Changes to a minibinder against a Ralstonia phage tail assembly chaperone

The starting design is a 69-residue minibinder that lays its second helix against a largely helical surface of the target, a phage tail assembly chaperone from Ralstonia solanacearum. All structures and binding effects here are inferred by computation, and none has been observed.

Target sequence: MSFKIALSETYRAPVEVTLPNEAGEAETSEFTAVFRRCTTTQLTELAEKSPRLVMAEVLAGWDGLVNGDGTAVPVTVDTRAALLEIPQALQALNQSFWTSVSTARAKN

Starting design: SEEKEEEIEELIEKLIELKEKIEKLKKKLKEVKEDPGGTQEEIDEIEEKIMKAFQKFPLALFLLNEVLN

Structure prediction before any mutation:
Amino acid sequence: MSFKIALSETYRAPVEVTLPNEAGEAETSEFTAVFRRCTTTQLTELAEKSPRLVMAEVLAGWDGLVNGDGTAVPVTVDTRAALLEIPQALQALNQSFWTSVSTARAKN
Amino acid sequence: SEEKEEEIEELIEKLIELKEKIEKLKKKLKEVKEDPGGTQEEIDEIEEKIMKAFQKFPLALFLLNEVLN
């Protein structure tokens, strides 16, 4: 398995995710994802990959992600892997990343 | 130019196709979730397709904006 080192800029994007809380009730949270900036060639290649592989390559971290009890979820190898295993979180992160691509302002 | 106009038309057609695909997939997902015979495997497959369409829609929109500017 190859390891990629991000040597270029990252950027922040909002994420909205709905997850069950400790009582089993749907609870919507907002947090900030940190994504790696990609070239158009990289984006074209990523668009053909599974959502999980896309996030594995571009998700660098996050801010403001909390557990159901309100405690922060730190950015670690284990928490990142766990987050991407949650279907609703994977969907929300994927949507946030690709929305950020369509609203990109770097070229303007 | 004629080439630029063709590229714009192709991208618009792609965006429309993807939007319709997403709407149909969301409707099918709701039906499977409400169906007693629906399986988790079916749900996972449909959700994967929706996410992949959401990957392609914003990229097509990004490319369209590049052609227009």

At one end of the site, binder M51 rests against target P51, L90 and Q91. Binder Q55 hydrogen-bonds to target N94 and the backbone of A47 and K49, and shares target W98 with binder P58. Binder K56 forms a salt bridge with target E48. Further along, binder L59 meets target L43, binder L61 meets target S102, and binder F62 lies against target T40 and V101. Every change below is in the binder, and each candidate is built from and compared with the incumbent, the best design so far.

1. According to the prediction, the E48F, F62H variant binds worse than the incumbent. Binder E48 only grazes target S50 and P51, while F62 supplies nonpolar contact with target T40 and V101. The candidate cannot be placed with confidence, so neither change can be singled out.

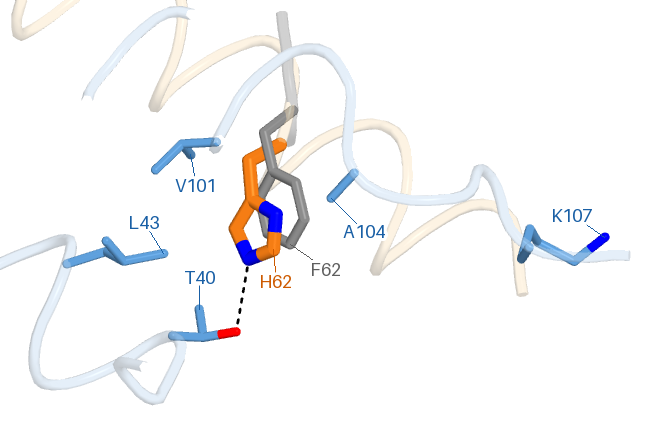
F62H near target T40, L43 and V101, with the old side chain in gray, the new one in orange and target residues in blue. In every panel, a dashed line is a polar contact in that particular model; the description keeps to bonds found in a majority of the models.

2. With K49A, K52M and F62H in place, the binder is predicted to outperform the incumbent. H62 keeps the contact with target V101 and adds a hydrogen bond to target T40, which phenylalanine cannot offer. M52 settles against target E48 and K49, which the lysine only brushed, perhaps because methionine carries no charge to repel K49. Binder position 49 has no stable contact either way. Binder L59 also gains target T44, and binder E66 bonds to target T40. The credit is shared, and all three changes carry forward.

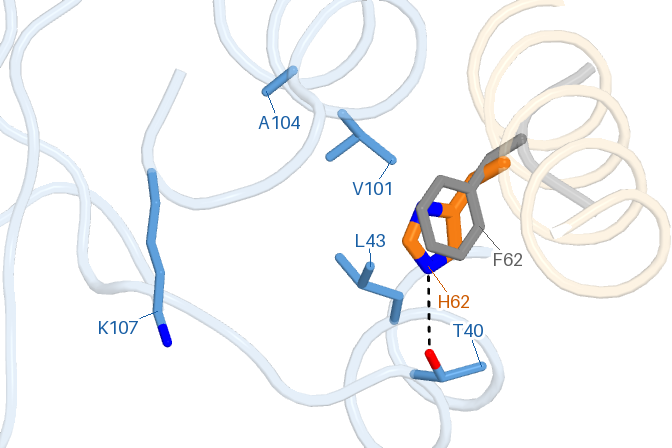
F62H with target T40, L43 and V101.

3. M52V with Q55L is expected to make a far worse binder. No reliable pose emerges. Leucine cannot reproduce the hydrogen bonds from Q55 to target N94 and the backbone of A47 and K49, and valine has less reach than methionine. Either loss could matter.

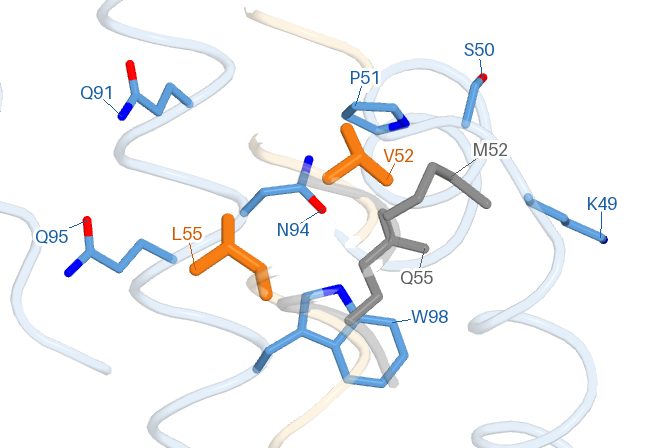
Q55L and M52V near target K49, P51, N94 and W98.

4. The prediction has the E48H, M52N, Q55L, N65D variant binding far worse than the incumbent. Its placement is uncertain. The Q55 side-chain hydrogen bonds are again impossible, and position 52 becomes short and polar. An aspartate at 65 might suit neighboring target R105, but any benefit is hidden.

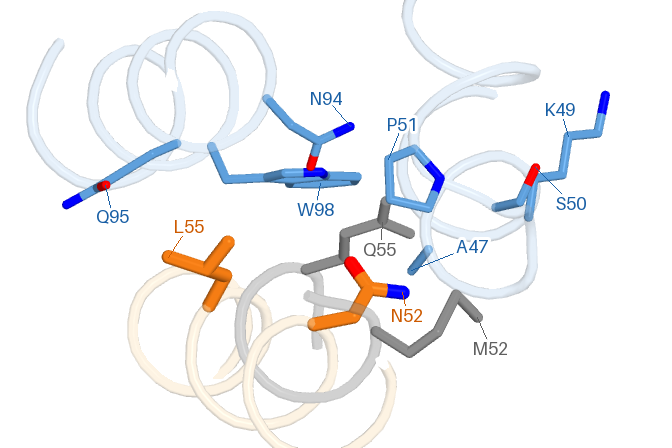
Q55L and M52N near target A47, K49, N94 and W98.

5. With Q55N and H62Y, the binder is expected to fall far below the incumbent. The model finds no dependable arrangement. Asparagine keeps the amide but is one carbon shorter, possibly too short to bridge the target backbone and N94. Tyrosine may also be too long for the place histidine occupies beside target T40.

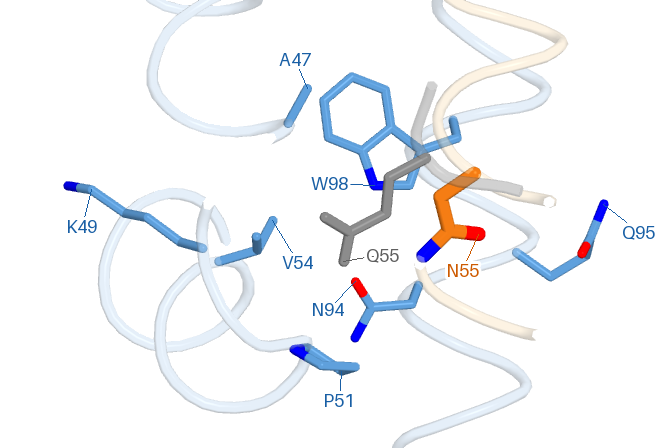
Q55N among target A47, K49, N94 and W98.

6. The combination E48K, M51K and Q55H is computed to be a far worse binder. Its pose is unresolved. M51K puts a charge where methionine lay against target P51 and Q91, and Q55H exchanges a flexible amide for a ring. Binder E48 had little contact to lose.

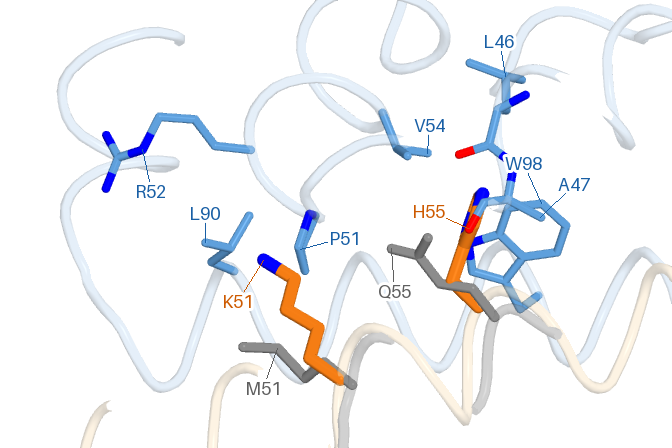
Q55H and M51K, with the variant laid onto the earlier design's pose, near target A47, P51, L90 and W98.

7. As modelled, the M51S, L63H, N65E variant binds far worse than the incumbent. It finds no convincing position, even with Q55 intact. Serine is probably too small to cover target P51 and Q91 as methionine does. The other changes replace a glancing contact with target T40 and a contact with target R105, and may contribute.

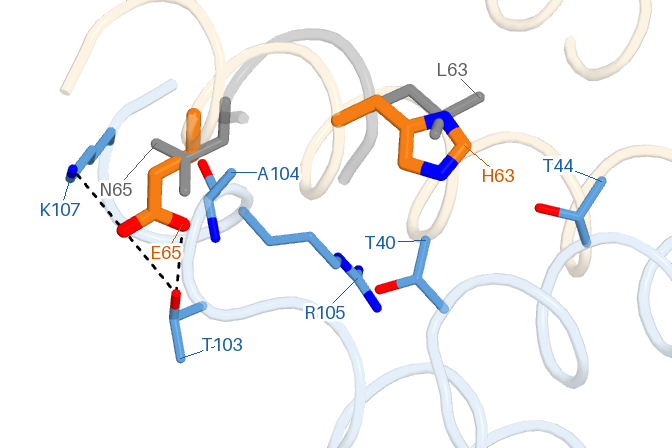
N65E and L63H near target T40, T44 and R105.

8. Carrying Q55K and L59F, the binder is predicted to trail the incumbent by a wide margin. No pose can be trusted. Lysine can donate hydrogen bonds but cannot accept them as glutamine does, and phenylalanine brings extra bulk to the leucine's seat against target L43 and T44.

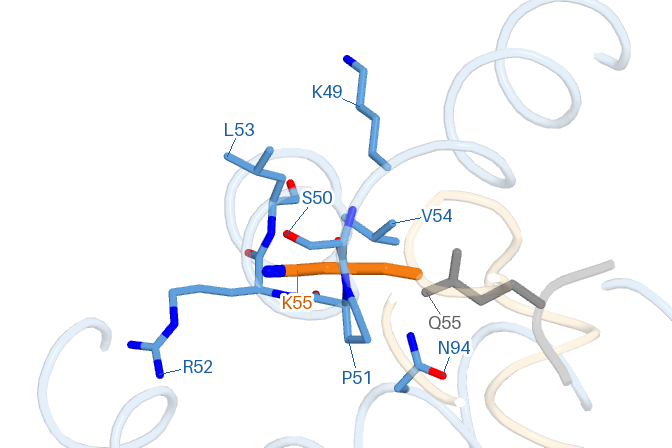
Q55K, with the variant laid onto the earlier design's pose, near target K49, P51 and N94.

9. L59F, L61T and N65D together give a far worse predicted binder. The complex again has no settled geometry. Binder L61 only skims target S102, which makes the larger side chain at 59 a plausible cause, though the change beside target R105 is not excluded.

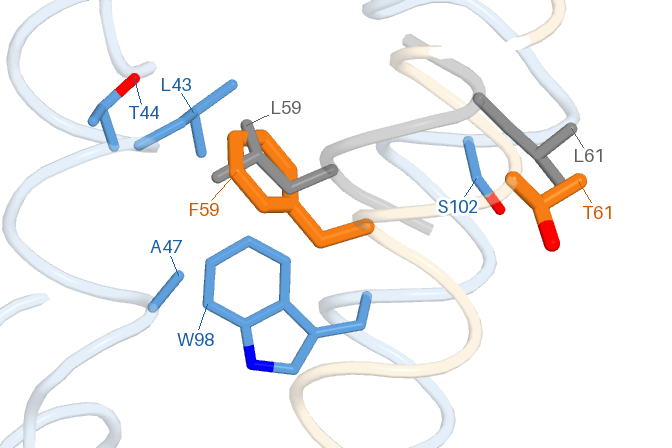
L59F and L61T near target L43, T44, W98 and S102.

10. The prediction places the F54G, L59I variant far below the incumbent. Its binding mode is unclear. Glycine removes the ring that lay against target Q95 and W98 and may loosen the helix. Isoleucine branches nearer the backbone than leucine and may fit target L43 and T44 less well.

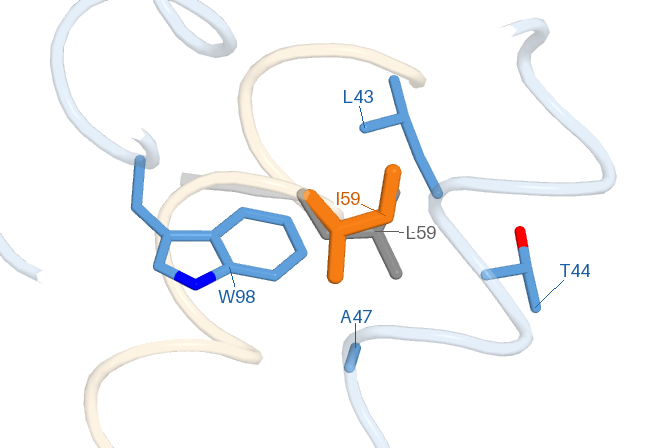
L59I with target L43, T44, A47 and W98.

11. With K19R, F54Y, P58G and N65G in place, the binder is predicted to far outperform the incumbent. The changed positions actually touch the target less. Y54 only brushes target N94, Q95 and W98, G58 is barely within reach of target W98, V101 and S102, and G65 gives up target R105. Position 19, in the first helix, stays out of contact. The gains appear elsewhere: binder E47 hydrogen-bonds to target Q91, binder E48 meets target P51, and binder M51 reaches target N94. Removing a proline from within the helix may let it seat better, but no candidate isolates that effect. All four changes carry forward.

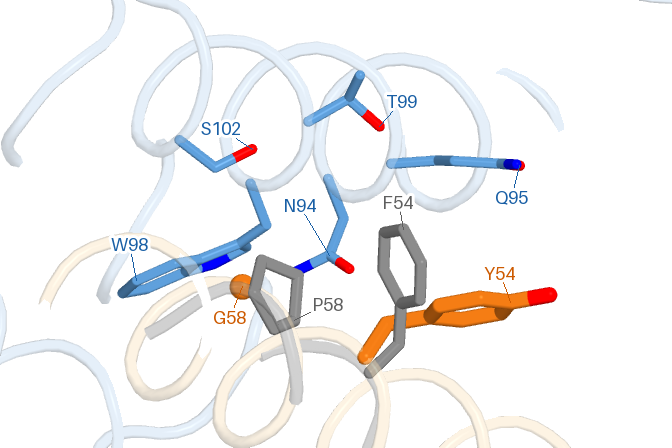
F54Y and P58G near target N94, Q95, W98 and S102.

12. E48Y with Y54Q is expected to make a better binder. Y48 lies against both target S50 and P51, where glutamate reached only P51, and an aromatic face is a natural partner for proline. Phenylalanine here was part of a poorer candidate, so the hydroxyl or the surrounding sequence may matter. Q54 remains as loosely engaged as Y54, and binder H62 gains target R105. Both changes carry forward.

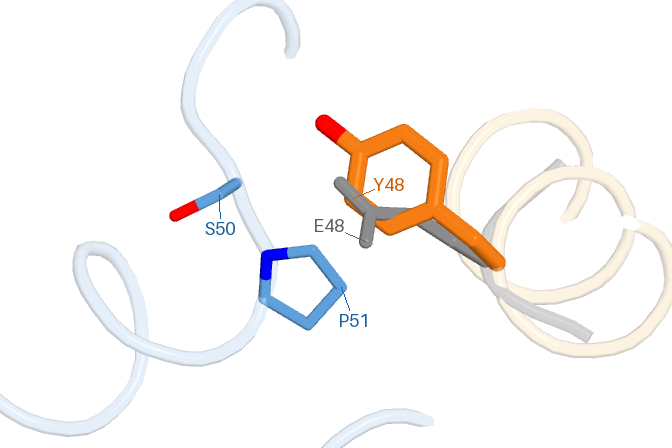
E48Y beside target S50 and P51.

13. According to the prediction, the K56W, L63E variant binds worse than the incumbent. W56 lies against target A47 and E48 but forfeits the salt bridge, which suggests that charge is worth more here than bulk. Position 63 shifts its faint contact from target T40 to T44. Binder Q55 gains nonpolar contact with target N94 as binder M51 loses it.

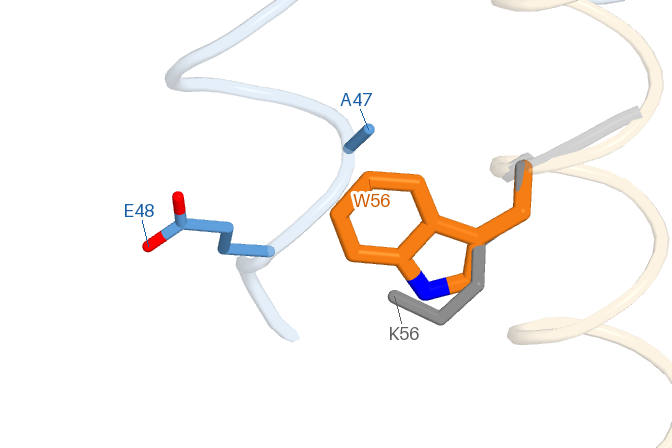
K56W beside target A47 and E48.

14. With I16K and K24R, the binder is predicted to roughly match the incumbent. Both positions are in the first helix and make no lasting target contact before or after. Binder H62 loses its contact with target R105 at no evident cost. The incumbent stays.

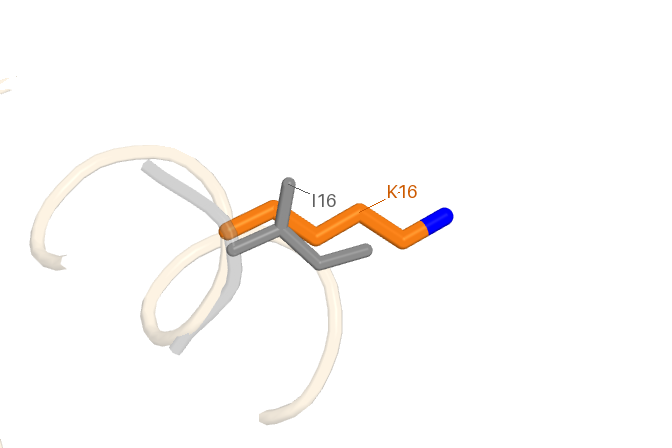
I16K, with no target residue close enough to draw.

15. L59G with L61F is modelled as a far worse binder. L59 covers target L43, T44 and A47, whereas glycine scarcely reaches target A47 and W98. F61 touches target S102 just as leucine did, so the vacated space at 59 is the likelier cause. At the other end, binder E47 loses its bond to target Q91 and binder M51 its packing against target N94.

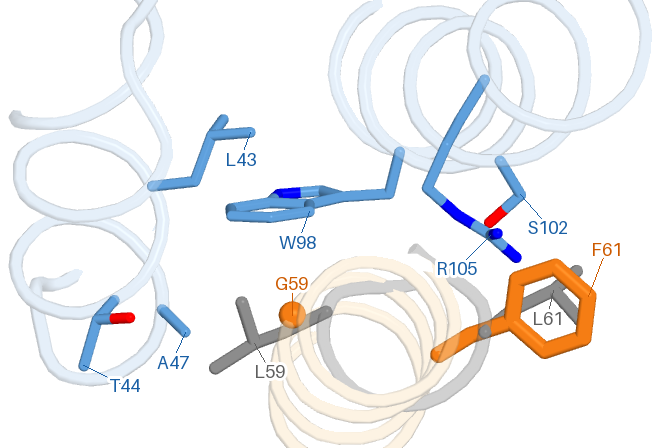
L59G and L61F near target L43, T44, A47, W98 and S102.

16. The L59F, E66Q variant is computed to bind far worse than the incumbent. Locally it looks promising: F59 keeps the leucine's partners and adds target W98, while Q66 hydrogen-bonds to target T40. Binder Q55 also gains target A47 and a bond to target W98. However, binder M52 moves from target K49 to P51, binder E47 loses target Q91, and binder M51 no longer packs against target N94. The larger ring may displace the helix, trading away contacts that matter more.

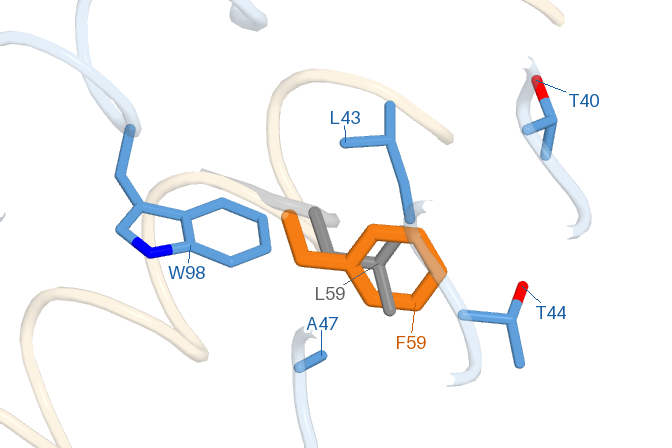
L59F among target L43, T44, A47 and W98.

17. With M51F, M52T, L59F and L61Q in place, the binder is expected to fall well short of the incumbent. It cannot be reliably positioned. A rigid ring replaces the flexible M51 against target P51, Q91 and N94, and shorter side chains or more polar ones replace M52 at target K49 and L61 at target S102. L59F recurs, so the blame cannot be divided.

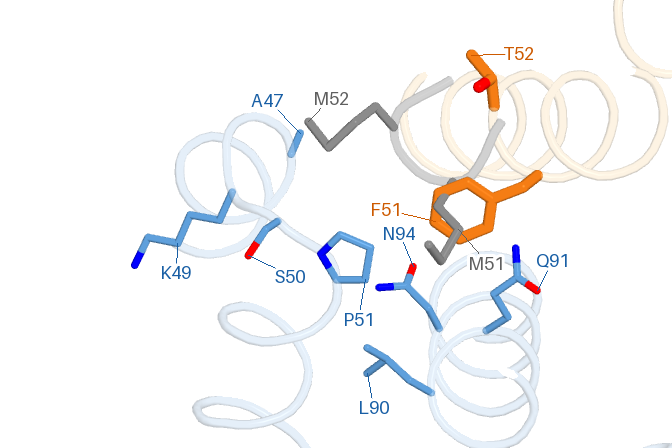
M51F and M52T near target K49, P51, Q91 and N94.

18. The Q54D, G58A, E66K variant is predicted to bind worse than the incumbent. D54 retains only a faint touch on target Q95. A58 gains firmer contact with target W98, K66 with target T40, and binder H62 with target V101. Yet the bond from binder E47 to target Q91 and the packing of binder M51 against target N94 disappear again. Even a methyl at 58 may shift the helix, or K66 may be repelled by target R105.

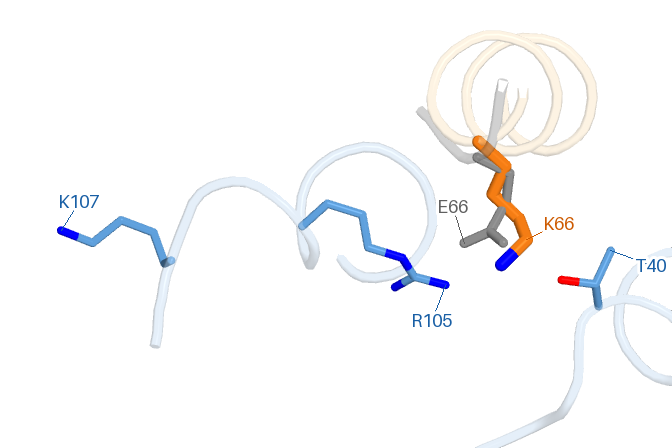
E66K near target T40, R105 and K107.

The best design overall is candidate 12, which has a confidently modelled interface and is predicted to bind far better than the start. Its net changes are K19R, E48Y, K49A, K52M, F54Q, P58G, F62H and N65G.

Final design: SEEKEEEIEELIEKLIELREKIEKLKKKLKEVKEDPGGTQEEIDEIEYAIMMAQQKFGLALHLLGEVLN

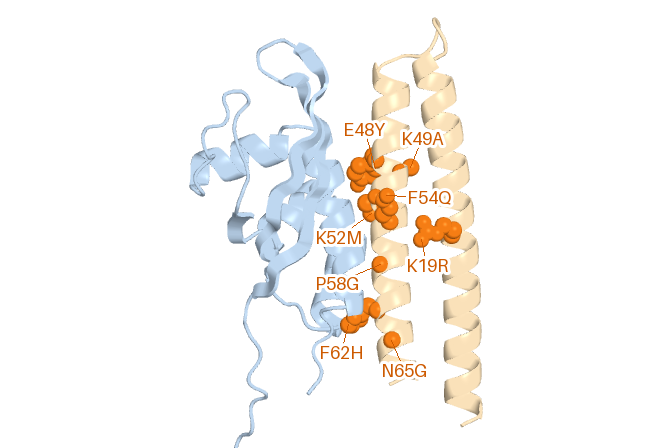
The whole final complex, with the target in pale blue, the binder in pale orange and side chains that differ from the start as orange spheres.

The predictions favor an interface carried by the second helix. At its center they favor glutamine at 55, bonding to the backbone of target A47 and K49 and resting on W98, and leucine at 59, fitted against target L43, T44 and A47. Flexible methionines suit 51, against target P51, Q91 and N94, and 52, against target K49. Every candidate that replaces Q55, L59, M51 or M52 has far worse predicted binding, though always alongside other changes.

Around this core, the favored side chains are glutamate at 47 for target Q91, tyrosine at 48 for target S50 and P51, lysine at 56 for target E48, and histidine at 62 for target T40. Leucine at 61 covers target S102. Glycines at 58 and 65 accompany the largest predicted gain, while the first-helix positions tried make no steady contact. The predictions argue against losing the amide or the reach of Q55, reshaping L59, giving up the salt bridge, or adding local contacts at the expense of those with target Q91 and N94.